# Supplementary Note: Sequential Swaps in a Minibinder Against a Psychromonas Transcription Elongation Factor

The target is a transcription elongation factor from Psychromonas, possibly a single domain of it.

Target sequence: MNKIQLHQQLMVHLQQLLDNAKAAAKRAHETATSEENIAENKYDTLALEAAYLAQGQSQRVTQCQADIDACINLPLGKSSIVELGAVIVLLDQHDQAKYLLICPVAGGMKLQWGEHVIQVVTPQSPIGAAVFKQPVNQEISMTIAGKSQHYEILQII

Starting binder sequence: NKKEEAKELMKELEELAEEMAKILKEAFDGDDDDDSNEISAPEELDYLGPEFYFKALDFMTVLIAQ

The predicted pose of the binder on its target:
């Protein structure tokens, strides 16, 4: 798997999230403005709830679009330190490899890197903040869910 | 058919809830070797939480339309 294919995977997943959000927003809007529901629910809590749901889904659409915009020109070049667009291999205290993609958004999303699952992290997350701008061989310690985690940056791709 | 849409959304919500529960169980299992009061949620929940939330809102929309 090269980084171009990984980036394409990311963009496909982000587009799916946007498409899902648009479909949900369309359903909520149609429910809130339906002739049947307007006539029946004009002064009813159901009409207010449908309008609230439509607003929530529209905000989600806006966020999904912004996420796409943030990643469409993600730098794919190699770097000596962890930058946006870097793929990094972390080695944990049990000698298990963990694969990360550093993105401005979409933290927690899982993608495929060859045979491996790769997790998207942002520089603002605990692990992303710990690795961001660090070189290969940097040792990283952090606490996640009350547990100490220890890693070494094995590779930056 | 809105009834079939609701069933599909409920199934998807159940799958997301099971995945999130598994992540939380794994995150809180084992020894506590850090006495800090600071706790960070697993990063996987940053992705799954909003997915569950907005799918739940979609499910509510389908129920109102029935």

All structures and changes in binding described here were computed, not measured.

## 1. Trial 1: Glu38Ala

Glu38Ala, on the binder's helix 2, came out ahead of the starting design in the prediction and became the current lead. Glu38 had made no lasting contact with the target. Ala38 made only light contact with the target's Ile144, Lys147 and Gln149, while the neighboring binder residue Ile39 gained contact with the target's Tyr151. Plausibly, a small nonpolar residue suited this spot better than a charge with no partner.

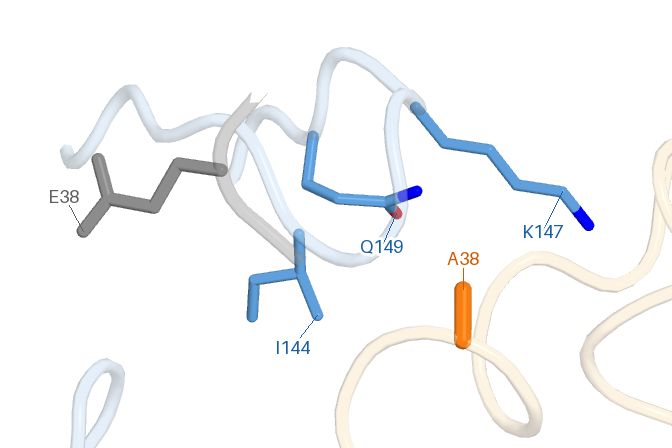
Glu38Ala near the target's Ile144, Lys147 and Gln149, with the old side chain in gray, the new one in orange and target residues in blue. Dashes in these pictures mark polar contacts in a single prediction; the text goes by what most predictions agree on, which may be fewer bonds.

## 2. Trial 2: Asp33His, Glu51Met and Tyr53Asn

Asp33His, Glu51Met and Tyr53Asn, all on helix 2, together came out behind in the prediction, so the current lead stood. Glu51 had formed a salt bridge with the target's Arg60; Met51 only grazed Arg60 and Leu17. Residue 33 stayed in slight contact with the target's His94, and residue 53 lost a slight contact with Tyr52. The binder's Gly30 also lost a backbone hydrogen bond to Lys147. The missing charge pair at Arg60 may have contributed, but the three swaps were not separated.

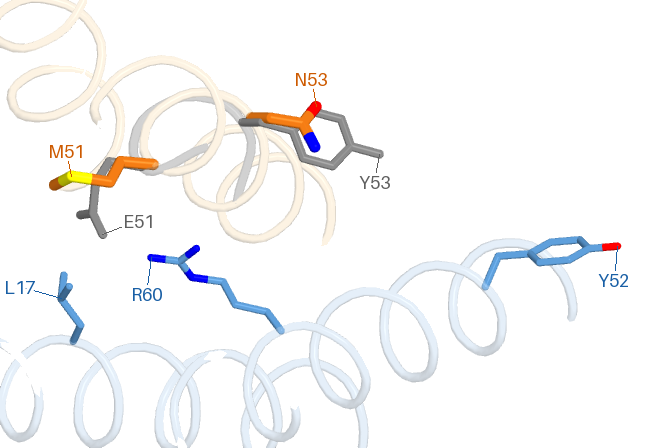
Glu51Met and Tyr53Asn near the target's Leu17, Tyr52 and Arg60.

## 3. Trial 3: Asp35Ala, Phe54Tyr and Leu57Met

With Asp35Ala, Phe54Tyr and Leu57Met on helix 2, the design came out ahead in the prediction, and all three swaps were carried forward. Asp35 had hydrogen-bonded to the target's Gln93 but sat close to Asp92, which has the same charge; Ala35 lay against Lys147 instead. Tyr54 kept the backbone hydrogen bond to Gln57 and the contact with Arg60, and added Gly56. Met57 still covered Leu53.

Elsewhere, the binder's Asp33 gained a hydrogen bond to His94, and Ser36 gained one to Asp92 plus a backbone one to Tyr151. Glu44 lost its salt bridge with Lys110. Relief of the repulsion at Asp92 is one likely contributor, though the trial cannot divide the credit.

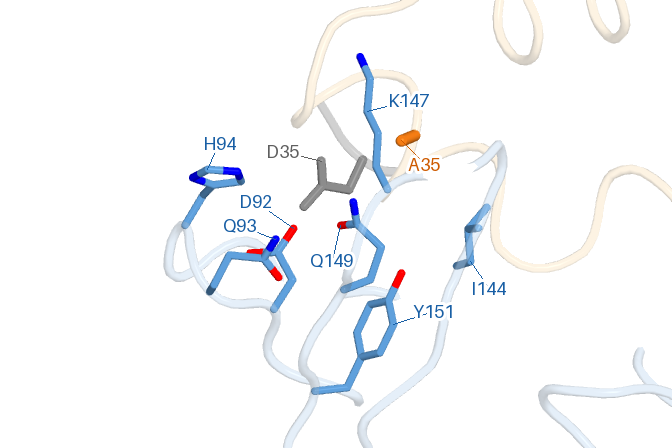
Asp35Ala among the target's Asp92, Gln93, His94, Ile144, Lys147, Gln149 and Tyr151.

## 4. Trial 4: Tyr54Thr and Asp58Trp

Tyr54Thr and Asp58Trp, one helical turn apart on helix 2, came out far behind in the prediction, and the current lead was kept. Tyr54 had rested on the target's Gly56 and Arg60, with a backbone hydrogen bond to Gln57. Asp58 had touched Ala24 and paired with Arg27 in a salt bridge. The model could not place the variant reliably, so its new contacts cannot be read. The pair removed both an aromatic ring and a negative charge facing an arginine, either of which might have mattered.

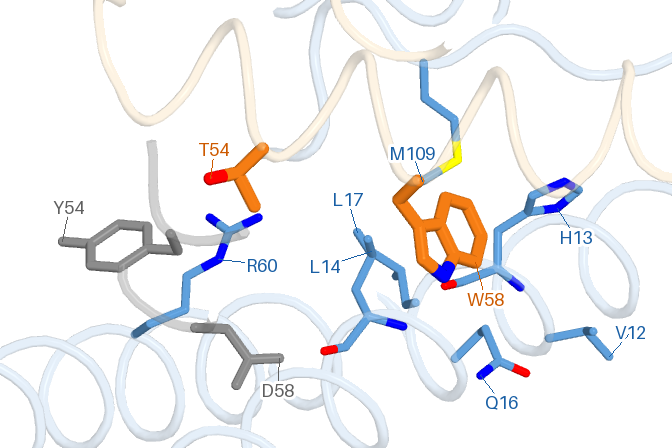
Tyr54Thr and Asp58Trp, with the variant laid onto the earlier pose, near the target's Val12, His13, Leu14, Gln16, Leu17, Arg60 and Met109.

## 5. Trial 5: Thr61Ala and Val62Ala

The swaps Thr61Ala and Val62Ala, near the end of helix 2, came out behind in the prediction and were dropped. Thr61 had lain against the target's Arg27 and Ala28; Ala61 kept only Ala28. Val62's slight contact with Arg27 vanished. The binder's Glu44 regained its salt bridge with Lys110, but this did not rescue the result. Lost side-chain bulk beside Arg27 is a reasonable explanation, shared between the two positions.

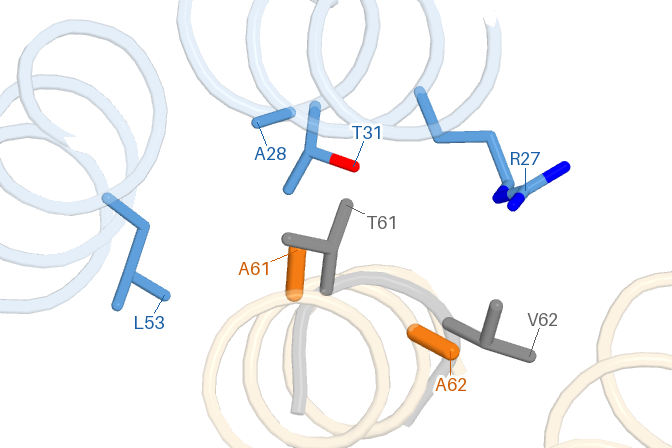
Thr61Ala and Val62Ala near the target's Arg27, Ala28, Thr31 and Leu53.

## 6. Trial 6: Ala27Gly, Ile39Thr and Glu44Lys

Ala27Gly on helix 1, with Ile39Thr and Glu44Lys on helix 2, came out far behind in the prediction, leaving the current lead in place. Ala27 had made slight contact with the target's Ala145, Ile39 had nestled against Ile127, Ile144 and Tyr151, and Glu44 had touched Gln119. No trustworthy pose emerged for the variant, so the replacement contacts are unknown. Threonine is more polar than isoleucine and may have suited that largely nonpolar patch less well, but any of the three swaps could have done the damage.

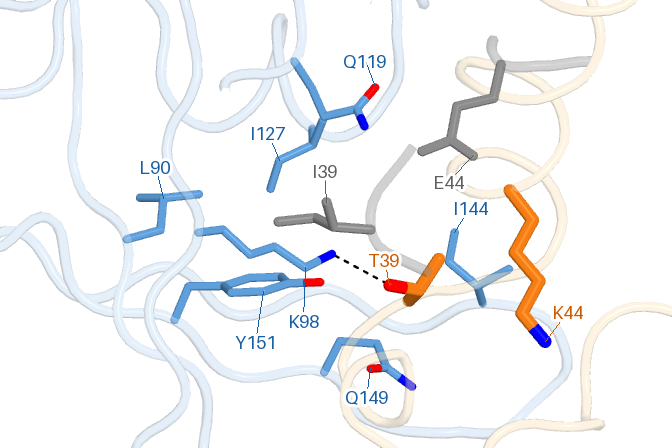
Ile39Thr and Glu44Lys near the target's Leu90, Lys98, Gln119, Ile127, Ile144, Gln149 and Tyr151.

## 7. Trial 7: Asn37Glu

Asn37Glu, on helix 2, came out level with the current lead in the prediction and was not carried forward. Asn37 had hydrogen-bonded to the target's Lys98, and Glu37 formed a salt bridge with the same lysine. The binder's Ser40 also gained a hydrogen bond to Gln119. Both side chains could satisfy Lys98, which may be why the exchange made so little difference.

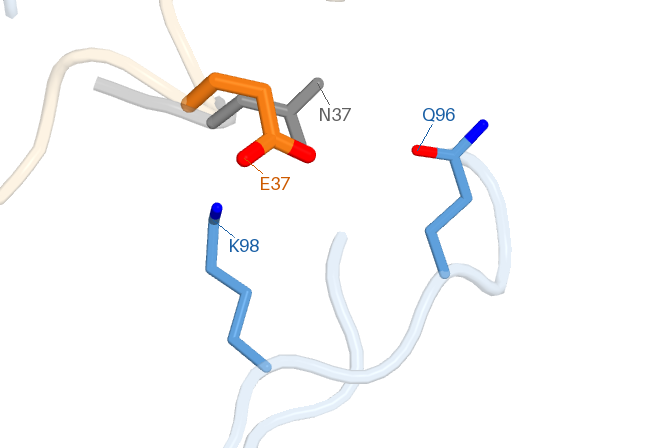
Asn37Glu near the target's Gln96 and Lys98.

## 8. Trial 8: Ser40Ala and Met57Gln

Ser40Ala and Met57Gln, both on helix 2, left the prediction about even, and the current lead did not change. Ala40 still touched the target's Gln119, and Gln57 still covered Leu53. The binder's Glu44 gained a salt bridge with Lys110, while Glu43 lost its contact with Thr122. The preserved contacts at both swapped positions fit the flat result, although opposing effects could also have cancelled.

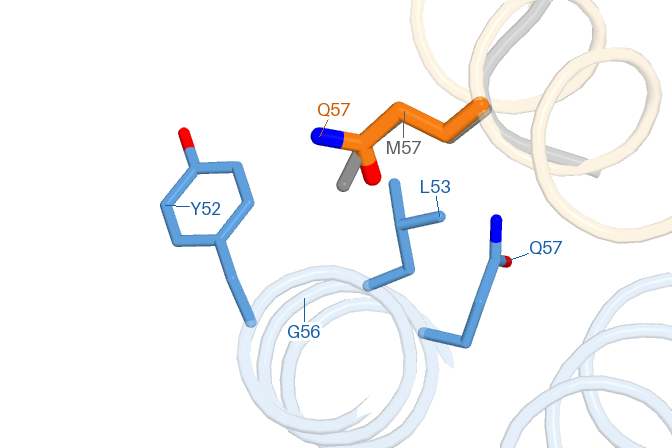
Met57Gln near the target's Tyr52, Leu53, Gly56 and Gln57.

## 9. Trial 9: Ile39Glu and Tyr47Trp

Paired on helix 2, Ile39Glu and Tyr47Trp came out behind in the prediction and were set aside. Glu39 kept contact with the target's Ile144 but lost Ile127 and Tyr151. Trp47 held Tyr47's contacts with Leu17, Gly108 and Met109 and added Ala106.

The binder's Glu44 regained its salt bridge with Lys110, and Met57 reached Gly56. Against that, Gly30, Asp33 and Ser36 lost hydrogen bonds to Lys147, His94 and Asp92 respectively. A charge placed among nonpolar neighbors at position 39 is the likelier problem, since the tryptophan lost no contacts.

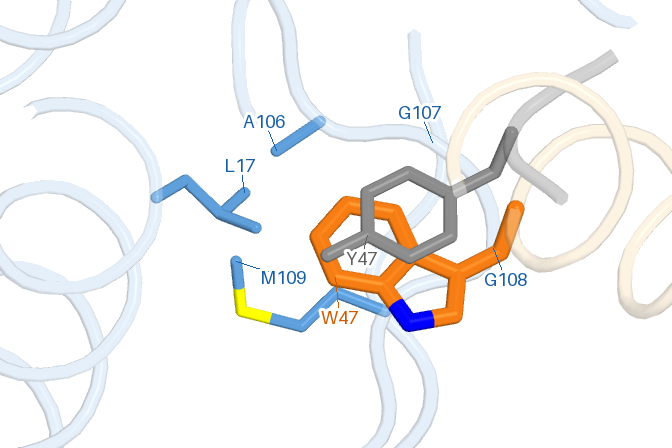
Tyr47Trp near the target's Leu17, Ala106, Gly107, Gly108 and Met109.

## 10. Trial 10: Ala27Ile and Glu43Asp

Ala27Ile on helix 1 and Glu43Asp on helix 2 came out ahead in the prediction, and both entered the current lead. Ile27 settled firmly against the target's Ala145, which Ala27 had only grazed. The shorter Asp43 kept its contacts with Gly107 and Val121 and its side-chain hydrogen bonds to Ser125 and the backbone of Thr122, but gave up some contact with Thr122 and Ser125.

The binder's Pro42 also met Pro126, and Glu44 regained its salt bridge with Lys110. Greater nonpolar bulk at position 27 may have helped, but the two swaps were not tested apart.

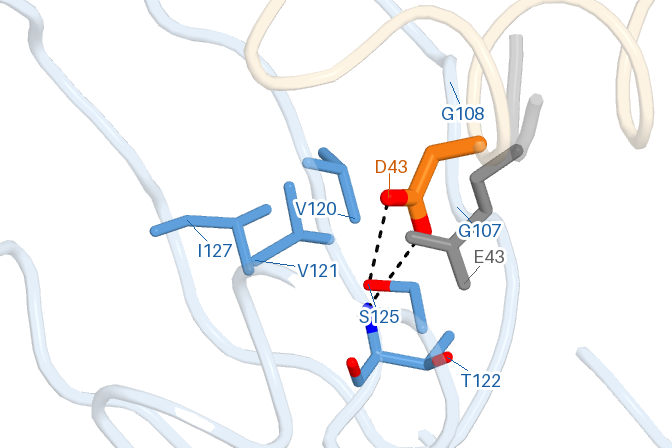
Glu43Asp near the target's Gly107, Gly108, Val120, Val121, Thr122, Ser125 and Ile127.

## 11. Trial 11: Tyr54Leu

Tyr54Leu, a lone swap on helix 2, came out far behind in the prediction, and the current lead stood. Leu54 kept the backbone hydrogen bond to the target's Gln57 and the contact with Arg60, but exchanged Gly56 for Ala21. The binder's Glu51 and Met57 even gained contacts, with Leu17 and with Gly56 and Gln57. The contacts alone do not account for so large a drop; leucine's lack of an aromatic ring and hydroxyl is a possible cause.

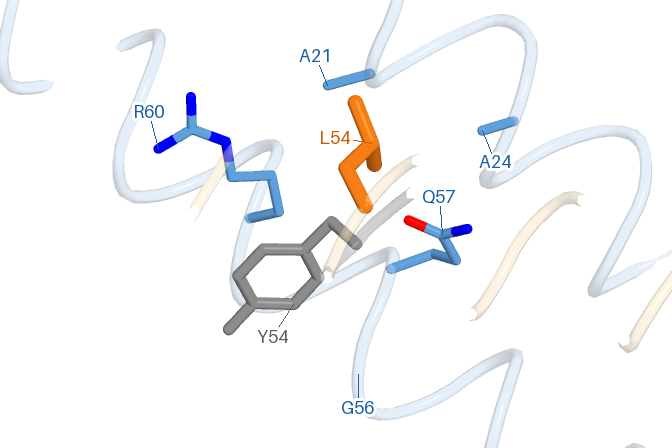
Tyr54Leu near the target's Ala21, Ala24, Gly56, Gln57 and Arg60.

## 12. Trial 12: Tyr54Phe and Ala65Leu

Tyr54Phe and Ala65Leu, both on helix 2, came out behind in the prediction and were not kept. Phe54 retained the backbone hydrogen bond to the target's Gln57 and the contact with Arg60 but lost Gly56. Leu65 rested more fully on Thr31, which Ala65 had only brushed. The loss of tyrosine's hydroxyl may have outweighed that added contact, though Ala65Leu could itself have been harmful.

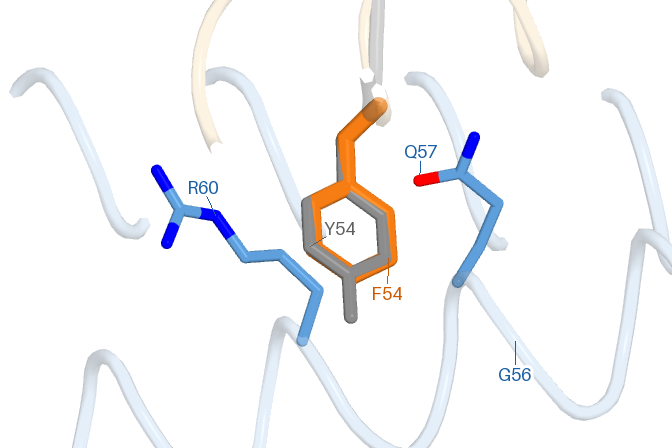
Tyr54Phe near the target's Gly56, Gln57 and Arg60.

## 13. Trial 13: Glu5Leu and Asp33Glu

Glu5Leu on helix 1 and Asp33Glu on helix 2 came out ahead in the prediction, and the current lead took on both. Leu5 lay against the target's Arg27, which Glu5 had touched only slightly. Glu33 lost Asp33's hydrogen bond to His94 and kept just a light contact. Fuller contact from leucine's nonpolar side chain might explain the gain, but the evidence is thin, because an acid near an arginine would ordinarily be favorable too.

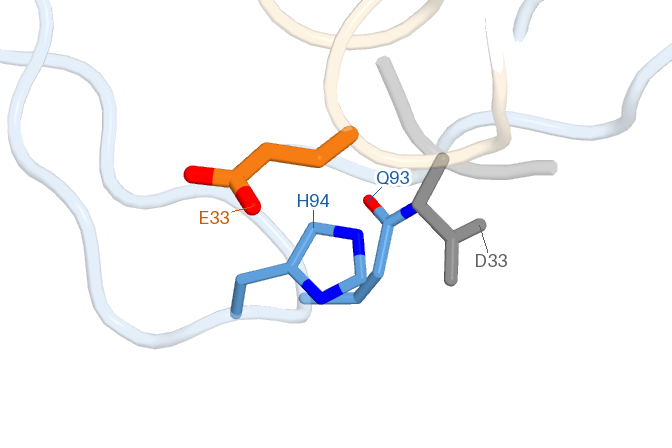
Asp33Glu near the target's Gln93 and His94.

## 14. Trial 14: Ala35Asp and Tyr54Phe

Ala35Asp and Tyr54Phe, which restored the starting residues at two helix 2 positions, came out behind in the prediction and were rejected. Asp35 touched the target's Lys147 and Gln149 only lightly, where Ala35 had rested on Lys147. Phe54 again lost Gly56 while keeping Arg60 and the backbone hydrogen bond to Gln57.

The binder's Asp32 lost its hydrogen bonds to Gln93, His94 and Gln149. New contacts from Ser36, Pro42 and Glu44, with Lys98, Ile144 and Lys110, did not make up the difference. The lost polar contacts probably contributed, but neither swap can be blamed alone.

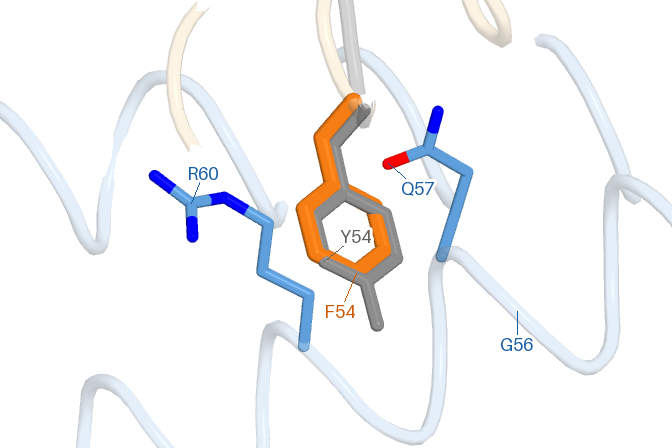
Tyr54Phe near the target's Gly56, Gln57 and Arg60.

## 15. Trial 15: Ile27Val and Asp32Glu

Ile27Val on helix 1 and Asp32Glu on helix 2 came out level in the prediction, and the current lead was retained. Val27 touched the target's Ala145 more lightly than Ile27 had. Glu32 kept the hydrogen bond to Gln149 but lost those to Gln93 and His94. Both swaps preserved the character of the side chain, nonpolar in one case and acidic in the other, which may be why the losses cost little.

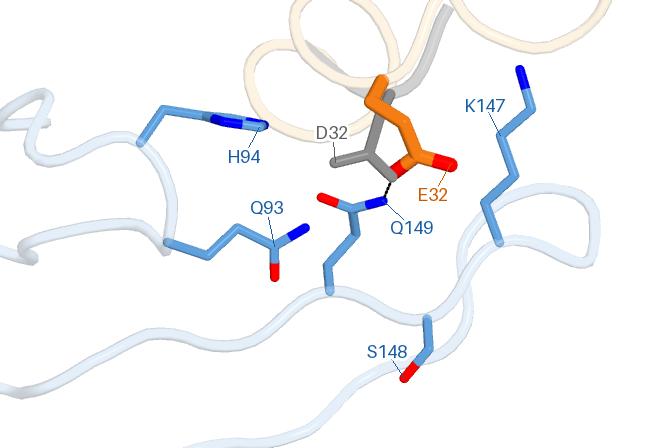
Asp32Glu near the target's Gln93, His94, Lys147, Ser148 and Gln149.

## 16. Trial 16: Ser36Val and Glu51Tyr

Ser36Val and Glu51Tyr, on helix 2, came out behind in the prediction, so neither was adopted. Val36 touched the target's Asp92, Gln93, His94 and Gln149, but it could not replace serine's side-chain hydrogen bond to Asp92, and its backbone kept only the bond to Tyr151. Tyr51 met Leu17 and gave up the salt bridge with Arg60.

The binder's Asp32 gained a salt bridge with Lys147 while losing hydrogen bonds to Gln93 and His94, and Ile27 lost Ala145. Replacing two polar interactions with nonpolar contact seems a likely cause, with the shares unknown.

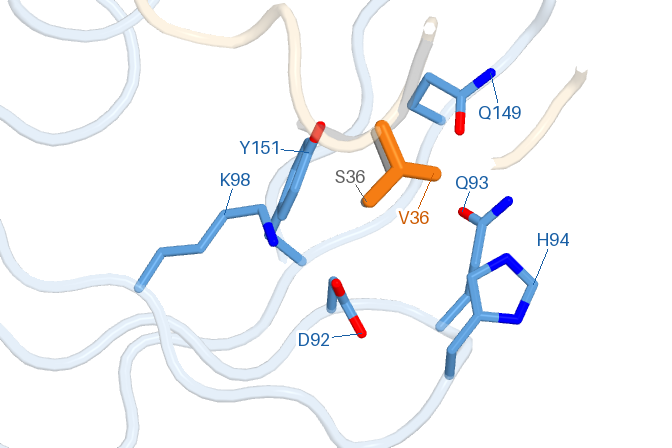
Ser36Val near the target's Asp92, Gln93, His94, Lys98, Gln149 and Tyr151.

## 17. Trial 17: Ile39Glu

Ile39Glu, alone on helix 2, came out behind in the prediction, and the current lead was unchanged. Glu39 still touched the target's Ile127 and Tyr151, and it added a salt bridge with Lys98 and a hydrogen bond to Tyr151. Nearby, however, the binder's Asp32 lost its hydrogen bonds to Gln93, His94 and Gln149, despite small gains by Phe28, Ser36 and Ala38. The new charge pair evidently did not compensate, perhaps because a charged group fits poorly beside nonpolar residues.

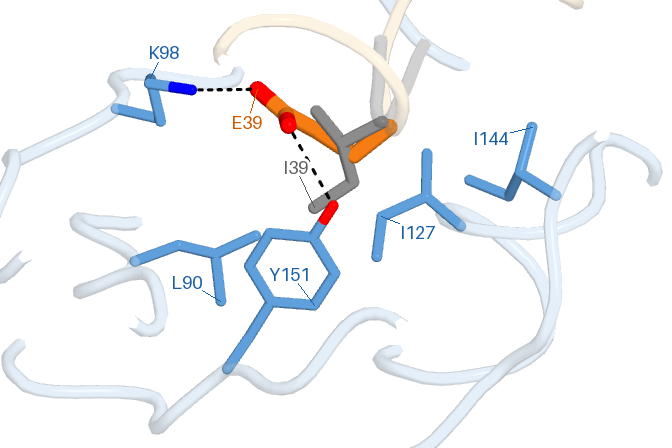
Ile39Glu near the target's Leu90, Lys98, Ile127, Ile144 and Tyr151.

## Overall best design

The best design was the one reached in trial 13, carrying Glu5Leu, Ala27Ile, Asp33Glu, Asp35Ala, Glu38Ala, Glu43Asp, Phe54Tyr and Leu57Met. It came out far ahead of the starting design in the prediction.

Final binder sequence: NKKELAKELMKELEELAEEMAKILKEIFDGDDEDASNAISAPDELDYLGPEFYYKAMDFMTVLIAQ

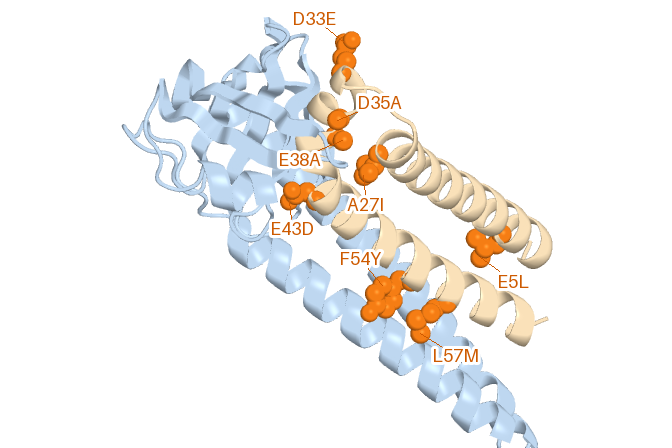
The whole final complex, with the target in pale blue, the binder in pale orange and the side chains that differ from the start as orange spheres.

## What this target wants from a binder

The predictions favor a helix 2 that alternates nonpolar and polar contacts along the target. Position 39 wants a nonpolar side chain such as isoleucine against Ile127 and Tyr151: glutamate fell behind even alone. Position 54 wants tyrosine over Gly56 and Arg60. Leucine alone fell far behind, and phenylalanine and threonine lost ground in combinations.

Acids suit the target's basic residues, with Glu51 facing Arg60 and Asp58 facing Arg27, though their replacements were tested only alongside other swaps. With the same doubt, Ser36 appears useful for Asp92, alanine looks better than aspartate at position 35, and Thr61 with Val62 looks better than two alanines. Asp43 serves Ser125 and the backbone of Thr122.

On helix 1, a sizable nonpolar residue at position 27 is favored against Ala145, and leucine at position 5 may help beside Arg27. Some positions look tolerant: 37 accepted asparagine or glutamate opposite Lys98, and 57 accepted methionine or glutamine over Leu53. Tryptophan at 47 remains unjudged, since it was tried only with the unfavorable Ile39Glu.

The main things to avoid are a charge at position 39, loss of the tyrosine at 54, and the assumption that a new salt bridge will pay for disrupted neighboring contacts.